A tryptophan on a helix, with leucine and tyrosine side chains nearby, is the landmark of this site on a transglycosylase SLT domain-containing protein from Enterobacterales. The binder is a 79-residue miniprotein. Every structure and binding outcome here is a computational prediction from a model, not an experimental measurement.

Target sequence: MKKLFPLLIAGGLLLCASRSAMAFCYNEAGARYHVDPQLLRSISKVESGFNPGAIGYNRNKKGQVTSRDFGLMQINSTHVPQLRTMGVLQSEQDLLTKPCLNVMVGAWILARHLQVCGVTWECLGSYNAGFADDNTARRMLYARKVYADYMARR

Starting binder: MLKKLEGMVFVIEAKIDGKERIYLARLHIKDGNIYFPFNKQSLEDPNSKEKYYALVLKNGKGIVTDDKNFDKEFKEYFK

Here is the predicted structure of the unmutated complex.
């Protein structure tokens, strides 16, 4: 791997170059919503594989699409009316074209879930599997996936 | 710098009843001391619901106490 030798270091030029390749605002989102940025990054990996253009489709038992999930943090389309009313976005396309916004919204949703059901692995799992009463197994399965990525990247 | 961590959710490892487990916990700071309130629910045991506290002592040692003993242990060890 070529080190950054020789290079002209003009103030903070080196700081601008490399870390921003994956800079989807995990640090800023974590600071704002009080979640370890490494956890947010692991959620993004599990949800989209770091693909800001990812679209998921949620289907009922008849196979009909009932909602979509958008971008890095797979923001469910049911959040879009509230986010528009809050002035956070203009349309659901913003969740695909603005990766920093996507991560900020995802962190906000996670923080609200943790406020509802407490700071636990199962409550983190509700990010994916929702709050249904008999869904502990699915919530814990998701939590274990996030933890596995978290530890692999330490 | 520690003040910026107040309220942040972290992954912690703690030993309770001889078992080391992985928990989610929120970091808190009181009088310059770090502690983590957490639910005993772990990745390995999702049904436990007891509340515990991990106290990070200034000598670098940590102790774990239950909800009933937290105020006493905090006062004794963080004078």
């Amino acid at each position: 791997m070529k080190k950054l030798f020789p290079l002209l270091i003009a103030g903070g030029l080196l700081l601008c170059a490399s870390r921003s390749a994956m800079a989807f605002c995990y640090n800023e989102a974590g600071a704002r919503y009080h979640v370890d940025p490494q956890l947010l990054r692991s959620i993004s990996k599990v949800e989209s594989g770091f693909n800001p253009g990812a679209i998921g489709y949620n289907r009922n038992k008849k196979g009909q699409v009932t909602s979509r999930d958008f971008g890095l943090m797979q923001i469910n389309s049911t959040h879009v009316p509230q986010l528009r009313t809050m002035g956070v976005l203009q349309s659901e396309q913003d969740l695909l074209t603005k990766p920093c916004l996507n991560v900020m919204v995802g962190a906000w949703i996670l923080a609200r879930h943790l406020q509802v059901c407490g700071v636990t692995w199962e409550c983190l799992g509700s990010y994916n599997a929702g709050f249904a009463d008999d869904n502990t197994a699915r919530r814990m399965l998701y939590a274990r996936k996030v933890y596995a990525d978290y530890m692999a990247r330490r | 710098m520690l003040k910026k961590l107040e309220g942040m959710v972290f992954v912690i490892e703690a030993k309770i009843d001889g078992k080391e487990r992985i928990y989610l916990a929120r970091l808190h700071i009181k009088d310059g001391n770090i502690y983590f309130p957490f639910n005993k629910q772990s990745l390995e045991d999702p049904n436990s619901k007891e509340k515990y506290y991990a106290l990070v002592l200034k000598n670098g040692k940590g102790i774990v106490t239950d909800d009933k003993n937290f105020d006493k242990e905090f006062k004794e060890y963080f004078k």

That tryptophan is the target's Trp121, and the binder's Val11, Ile22, Leu24 and Leu43 gather around it. On the binder's first strand, Val9 makes backbone hydrogen bonds with the target's loop residues His34 and Asp36. Each mutant is compared with the parent, the best design so far. Swaps are always in the binder.

Glu6→Asp/Met8→Leu/Ser42→Leu is much less likely to bind, by the model. Asp6 keeps the backbone hydrogen bond to target His34. But where the flexible Met8 lies along the target's His34, Val35 and Asp36, branched leucine reaches only Val35. That thinner coverage may contribute, though the swaps cannot be separated.

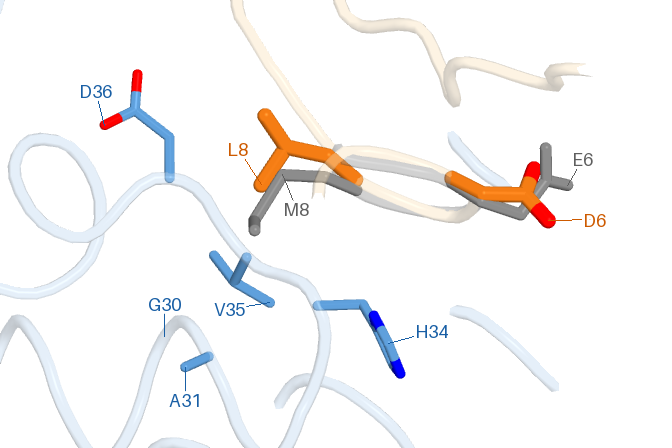
Met8→Leu and Glu6→Asp near target His34, Val35 and Asp36, with old side chains gray, new ones orange and target residues blue. Here and below, any dashes link polar atoms that lie close in one sampled model; the description keeps to bonds found in a majority of the models.

With Val9→Ile/Phe10→Tyr/Glu76→Lys, predicted binding is essentially unchanged, and the parent stays. Ile9 keeps the backbone bonds and adds contact with target Val35, while Tyr10 rests against target Asp36 as phenylalanine does. The pose shifts, and binder Gln41 loses its hydrogen bond to the side chain of target Glu122.

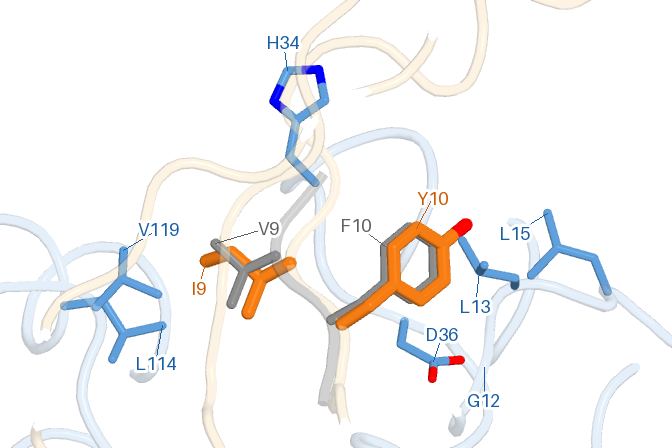
Val9→Ile and Phe10→Tyr near target His34, Asp36 and Val119.

The calculation strongly disfavors Met8→Thr/Phe10→Gly/Leu24→Val. All of these shrink a side chain. Thr8 loses target Asp36, Gly10 only grazes it, and Val24, on the second strand, falls short of target Leu124. A new hydrogen bond from binder Glu13 to target Tyr147 apparently cannot repay the lost packing.

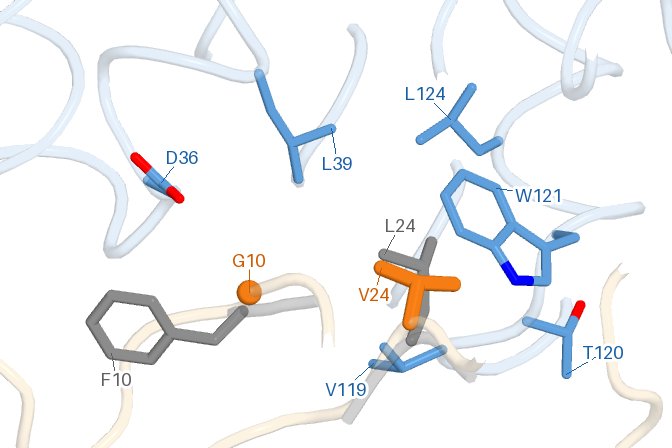
Leu24→Val and Phe10→Gly with target Asp36, Trp121 and Leu124.

For Phe10→Leu/Asn39→Arg/Leu43→Arg, predicted binding is sharply reduced. Leu43, in a binder loop, nestles among the target's Trp121, Ala143, Arg144 and Tyr147. Arginine gives that up and brings a positive charge close to Arg144, a plausible source of repulsion. The pose moves, and binder Arg39 lacks asparagine's contact with target Thr120.

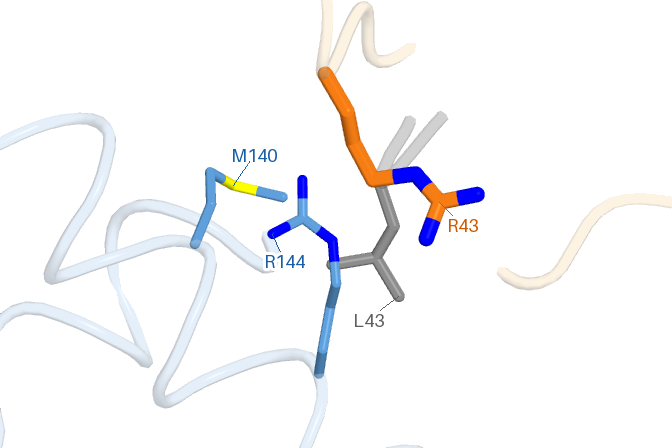
Leu43→Arg near target Met140 and Arg144.

Met8→Phe/Leu24→Thr/Asn39→Arg is strongly disfavored by the calculation. No reliable pose emerges, so there are no new contacts to read. Threonine is shorter and more polar than Leu24, and may poorly suit the greasy patch around the target's Val119, Trp121 and Leu124.

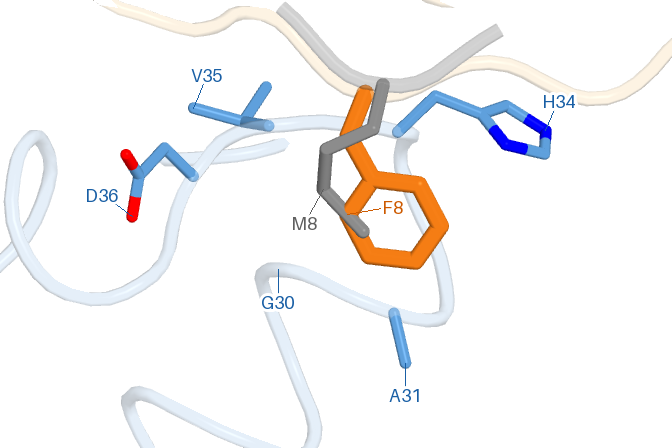
Met8→Phe beside target His34, Val35 and Asp36.

By the model, Met8→Ile/Leu43→Val/Pro46→Lys is far less likely to bind, and its placement is uncertain. In the parent, Leu43 and Pro46 cover a stretch of target helix, with proline against Met140. A shorter valine and a charged lysine could weaken that nonpolar cover, though Met8 is lost too.

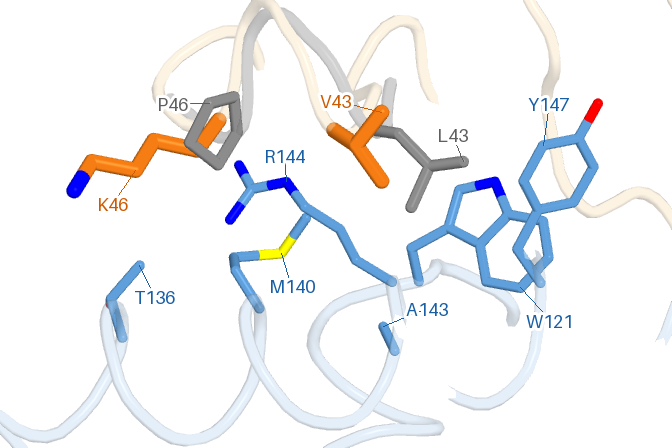
Leu43→Val and Pro46→Lys, overlaid on the parent's pose, near target Trp121, Met140 and Tyr147.

Val9→Ile alone leaves predicted binding about the same and is not kept. The larger side chain adds target Val35 to its contact with Val119, while binder Val11 loses target Leu39. The backbone hydrogen bonds persist, and they probably matter more here than an extra methyl group.

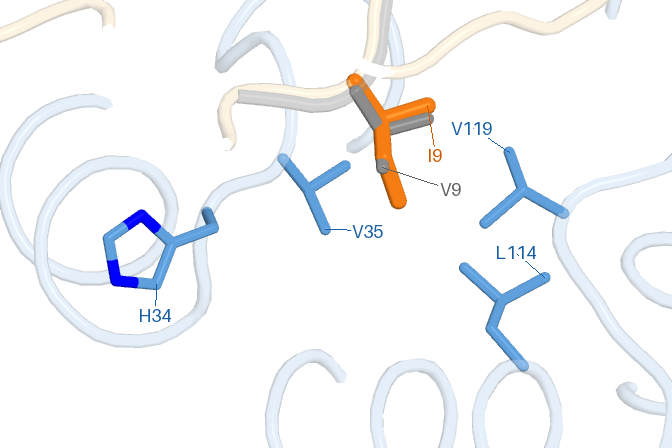
Val9→Ile with target His34, Val35 and Val119.

Predicted binding falls steeply with Glu6→Arg/Met8→Tyr/Leu24→Gln. The model cannot settle on an arrangement. Glutamine would put a polar amide against target Trp121 and Leu124, and tyrosine a rigid ring where methionine follows the target loop. Either could be costly.

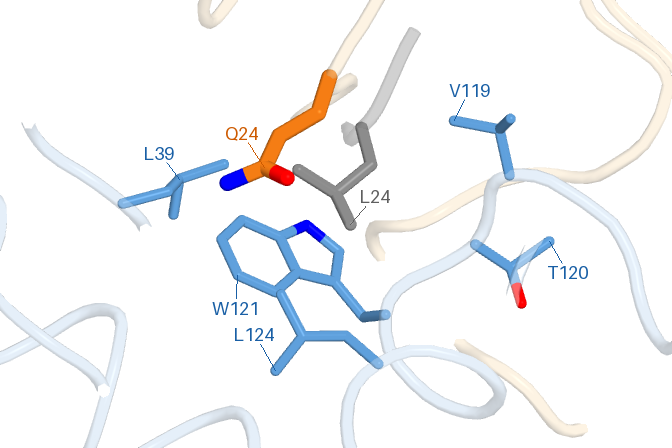
Leu24→Gln, overlaid on the parent's pose, near target Val119, Trp121 and Leu124.

Leu24→Thr/Arg26→Tyr/Leu43→Thr is heavily disfavored by the calculation, again without a trustworthy pose. Arg26 only brushes the target in the parent, whereas both leucines lie against target Trp121. Trading them for small polar residues is the likelier cause.

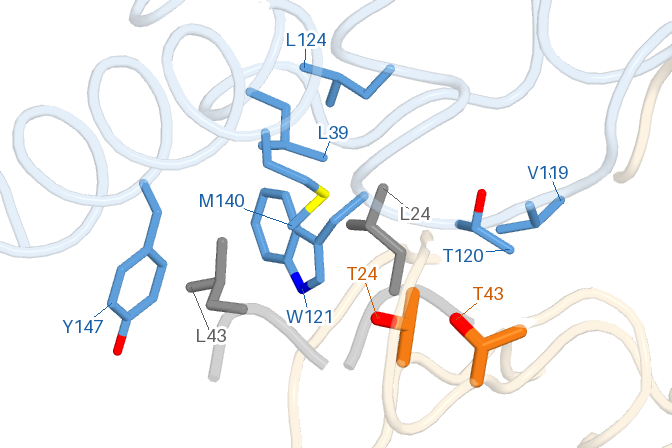
Leu43→Thr and Leu24→Thr, overlaid on the parent's pose, around target Trp121, Leu124 and Tyr147.

Leu24→Phe makes the binder much less likely to bind, by the model. The ring keeps leucine's partners and also reaches the target's Leu39 and Leu114, but the pose shifts and binder Val11 loses that same Leu39. More contact need not mean better fit: this space seems sized for leucine.

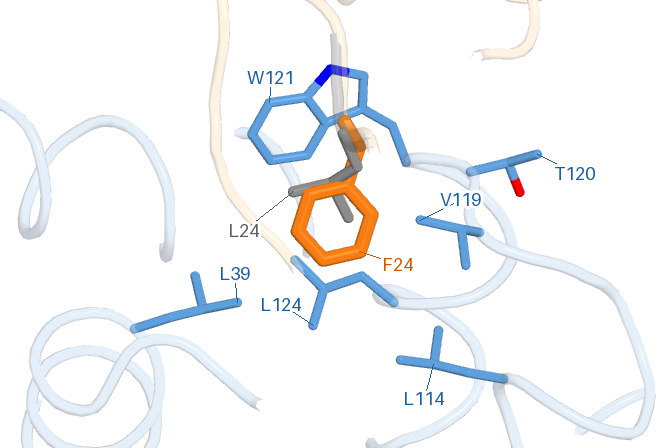
Leu24→Phe among target Leu39, Leu114, Trp121 and Leu124.

With Asn39→Thr, predicted binding is improved, and this mutant becomes the parent. Both side chains touch target Thr120, so the contacts at this position do not explain the gain. Threonine generally suits β-strands better than asparagine and may steady the binder's third strand.

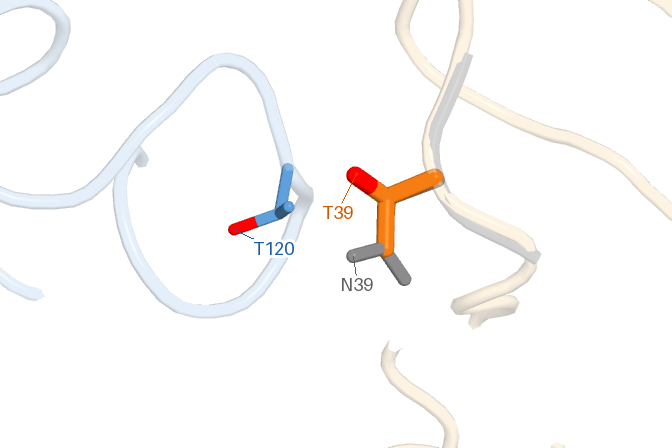
Asn39→Thr beside target Thr120.

Asp17→Glu/Phe36→Gln/Val64→Ala is much less likely to bind, according to the model. None of these positions holds steady contact with the target, before or after. Yet the pose shifts, and binder Thr39 leaves target Thr120. Removing hydrophobic bulk from the strands may disturb the binder's own fold.

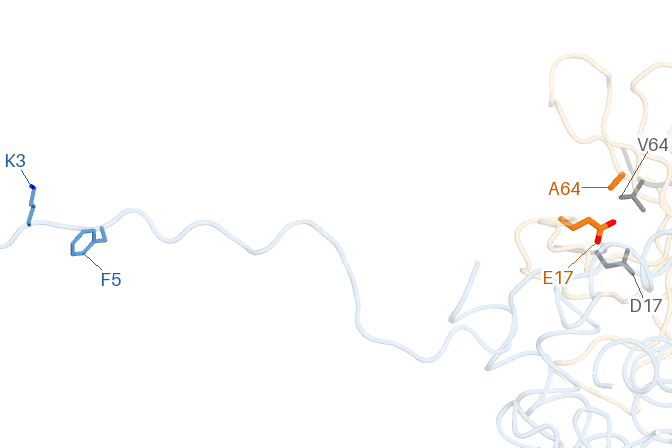
Val64→Ala and Asp17→Glu, with target Lys3 and Phe5.

Ser42→Phe brings a large reduction in predicted binding. Serine skims the target's Trp121 and Met140, and the ring skims only Met140, while binder Met8 loses target Gly30. These small changes explain little; perhaps the loop carrying binder Leu43 accommodates bulk poorly here.

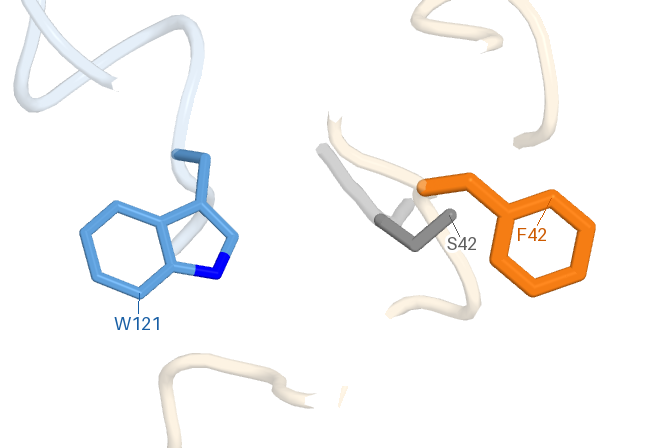
Ser42→Phe near target Trp121.

Glu76→Leu is strongly disfavored by the calculation. This position on the binder's helix makes no lasting target contact with either residue, so the contacts offer no explanation. Lysine is tolerated here alongside other swaps, which hints at a preference for a charged side chain.

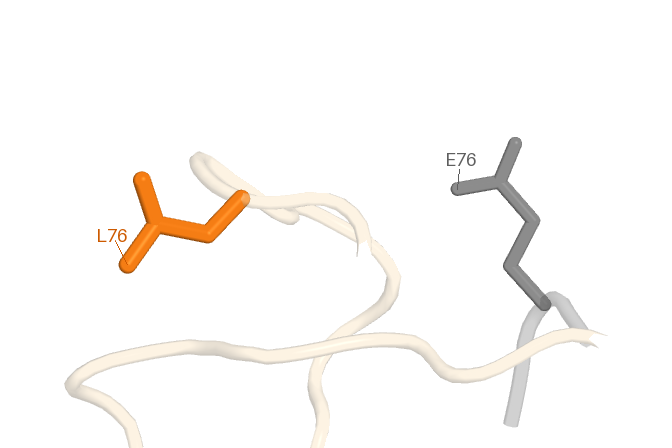
Glu76→Leu, with no target residue close enough to draw.

The calculation favors Val11→Ile/Glu13→Arg/Gln41→Ser, which becomes the parent. Ile11 keeps the target's Trp121, Tyr147 and Tyr150 but loses Leu39, and Arg13 only grazes target Pro6. Ser41 stays against target Thr120 while giving up glutamine's hydrogen bonds to Trp121 and Glu122. Binder Met8 gains target Asp36 and loses Gly30, and binder Thr39 slips off Thr120. No contact clearly accounts for the gain.

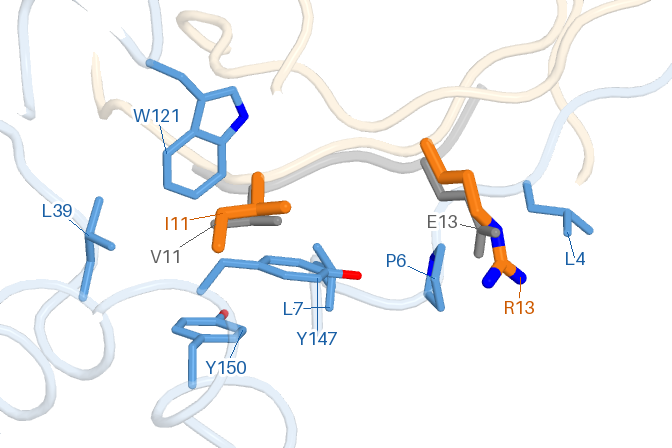
Val11→Ile and Glu13→Arg with target Pro6, Trp121, Tyr147 and Tyr150.

Met8→Lys/Ile22→Leu/Ile63→Thr is far less likely to bind, by the model, and yields no dependable pose. In the parent, Ile22 makes a backbone hydrogen bond to target Trp121 and lies against both it and Tyr147. Altered branching there, or a charge replacing Met8, could upset the fit.

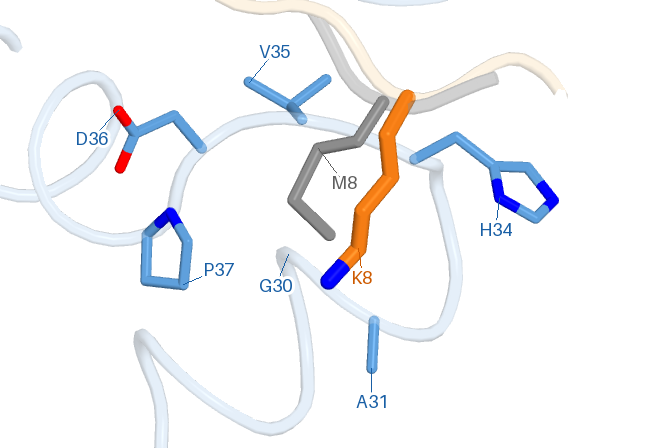
Met8→Lys near target His34, Val35 and Asp36.

For Glu6→Asn/Tyr23→Leu/Gly60→Met, predicted binding is greatly reduced. Old and new residues alike make only glancing contact, position 6 with target His34 and position 23 with target Trp121, and position 60 has no steady partner. The cause may lie within the binder's fold.

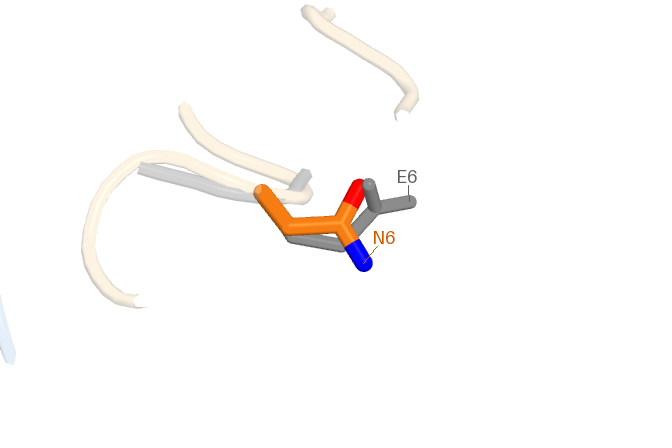
Glu6→Asn, with no target residue near enough to show.

Ile11→Val leaves predicted binding about level, so the parent keeps isoleucine. Valine meets the same target aromatics, Trp121, Tyr147 and Tyr150, and binder Thr39 regains target Thr120. This reversal suggests that the earlier gain owes more to binder Arg13, Ser41 or both.

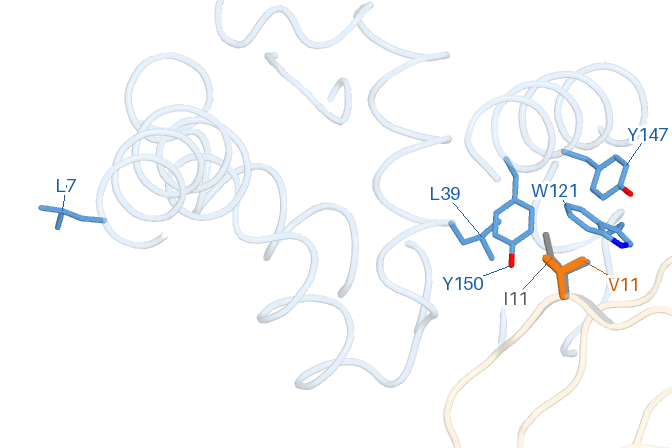
Ile11→Val against target Trp121, Tyr147 and Tyr150.

Ile11→Leu/Leu24→Thr/Gly62→Lys is strongly disfavored by the calculation, and the model cannot place it with confidence. The swaps at 11 and 24 both alter the cover over target Trp121. Every mutant carrying Thr24 fares this way, making it a suspect, although it never appears alone.

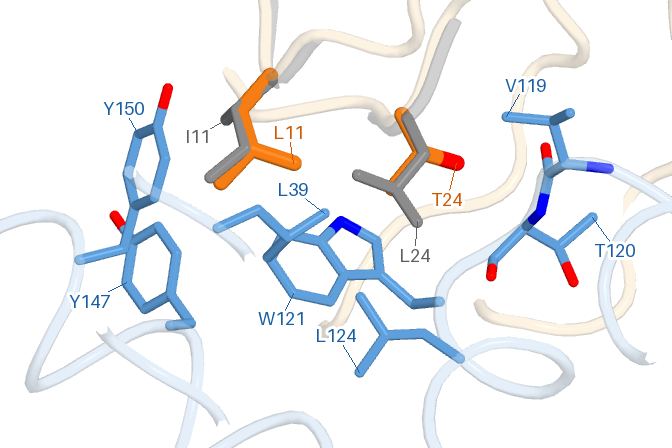
Leu24→Thr and Ile11→Leu near target Trp121, Leu124 and Tyr147.

The best design overall carries Val11→Ile/Glu13→Arg/Asn39→Thr/Gln41→Ser. By the model it is far more likely to bind than the starting binder, and its predicted interface is confident.

Final binder: MLKKLEGMVFIIRAKIDGKERIYLARLHIKDGNIYFPFTKSSLEDPNSKEKYYALVLKNGKGIVTDDKNFDKEFKEYFK

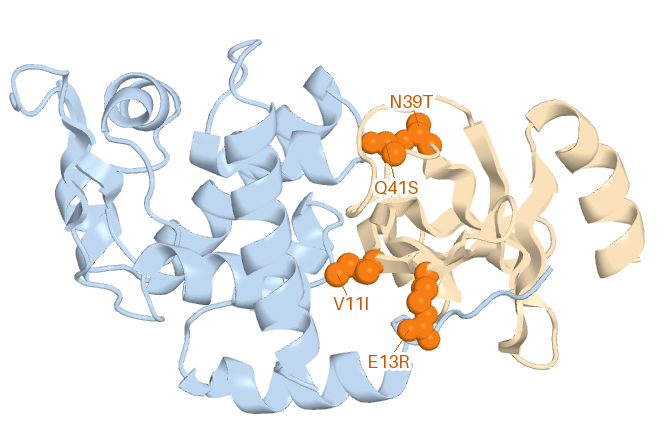
The final complex, with the target pale blue, the binder pale orange and side chains that differ from the start as orange spheres.

The predictions favor medium-sized aliphatic side chains around the target's Trp121: valine or isoleucine at binder position 11, isoleucine at 22, and leucine at 24 and 43, with Pro46 against target Met140. Along the target's His34–Asp36 loop, they favor backbone pairing through valine or isoleucine at binder position 9, flanked by methionine at 8 and an aromatic ring at 10. Near target Thr120, the preferred design has small hydroxyl-bearing residues, Thr39 and Ser41.

The predictions argue against phenylalanine at binder position 24 or 42 and leucine at 76, each tested alone. Less certainly, because the swaps come in groups, they argue against replacing Met8, making position 24 or 43 smaller or polar, placing positive charge beside target Arg144, and stripping hydrophobic residues from the binder's strands away from the interface.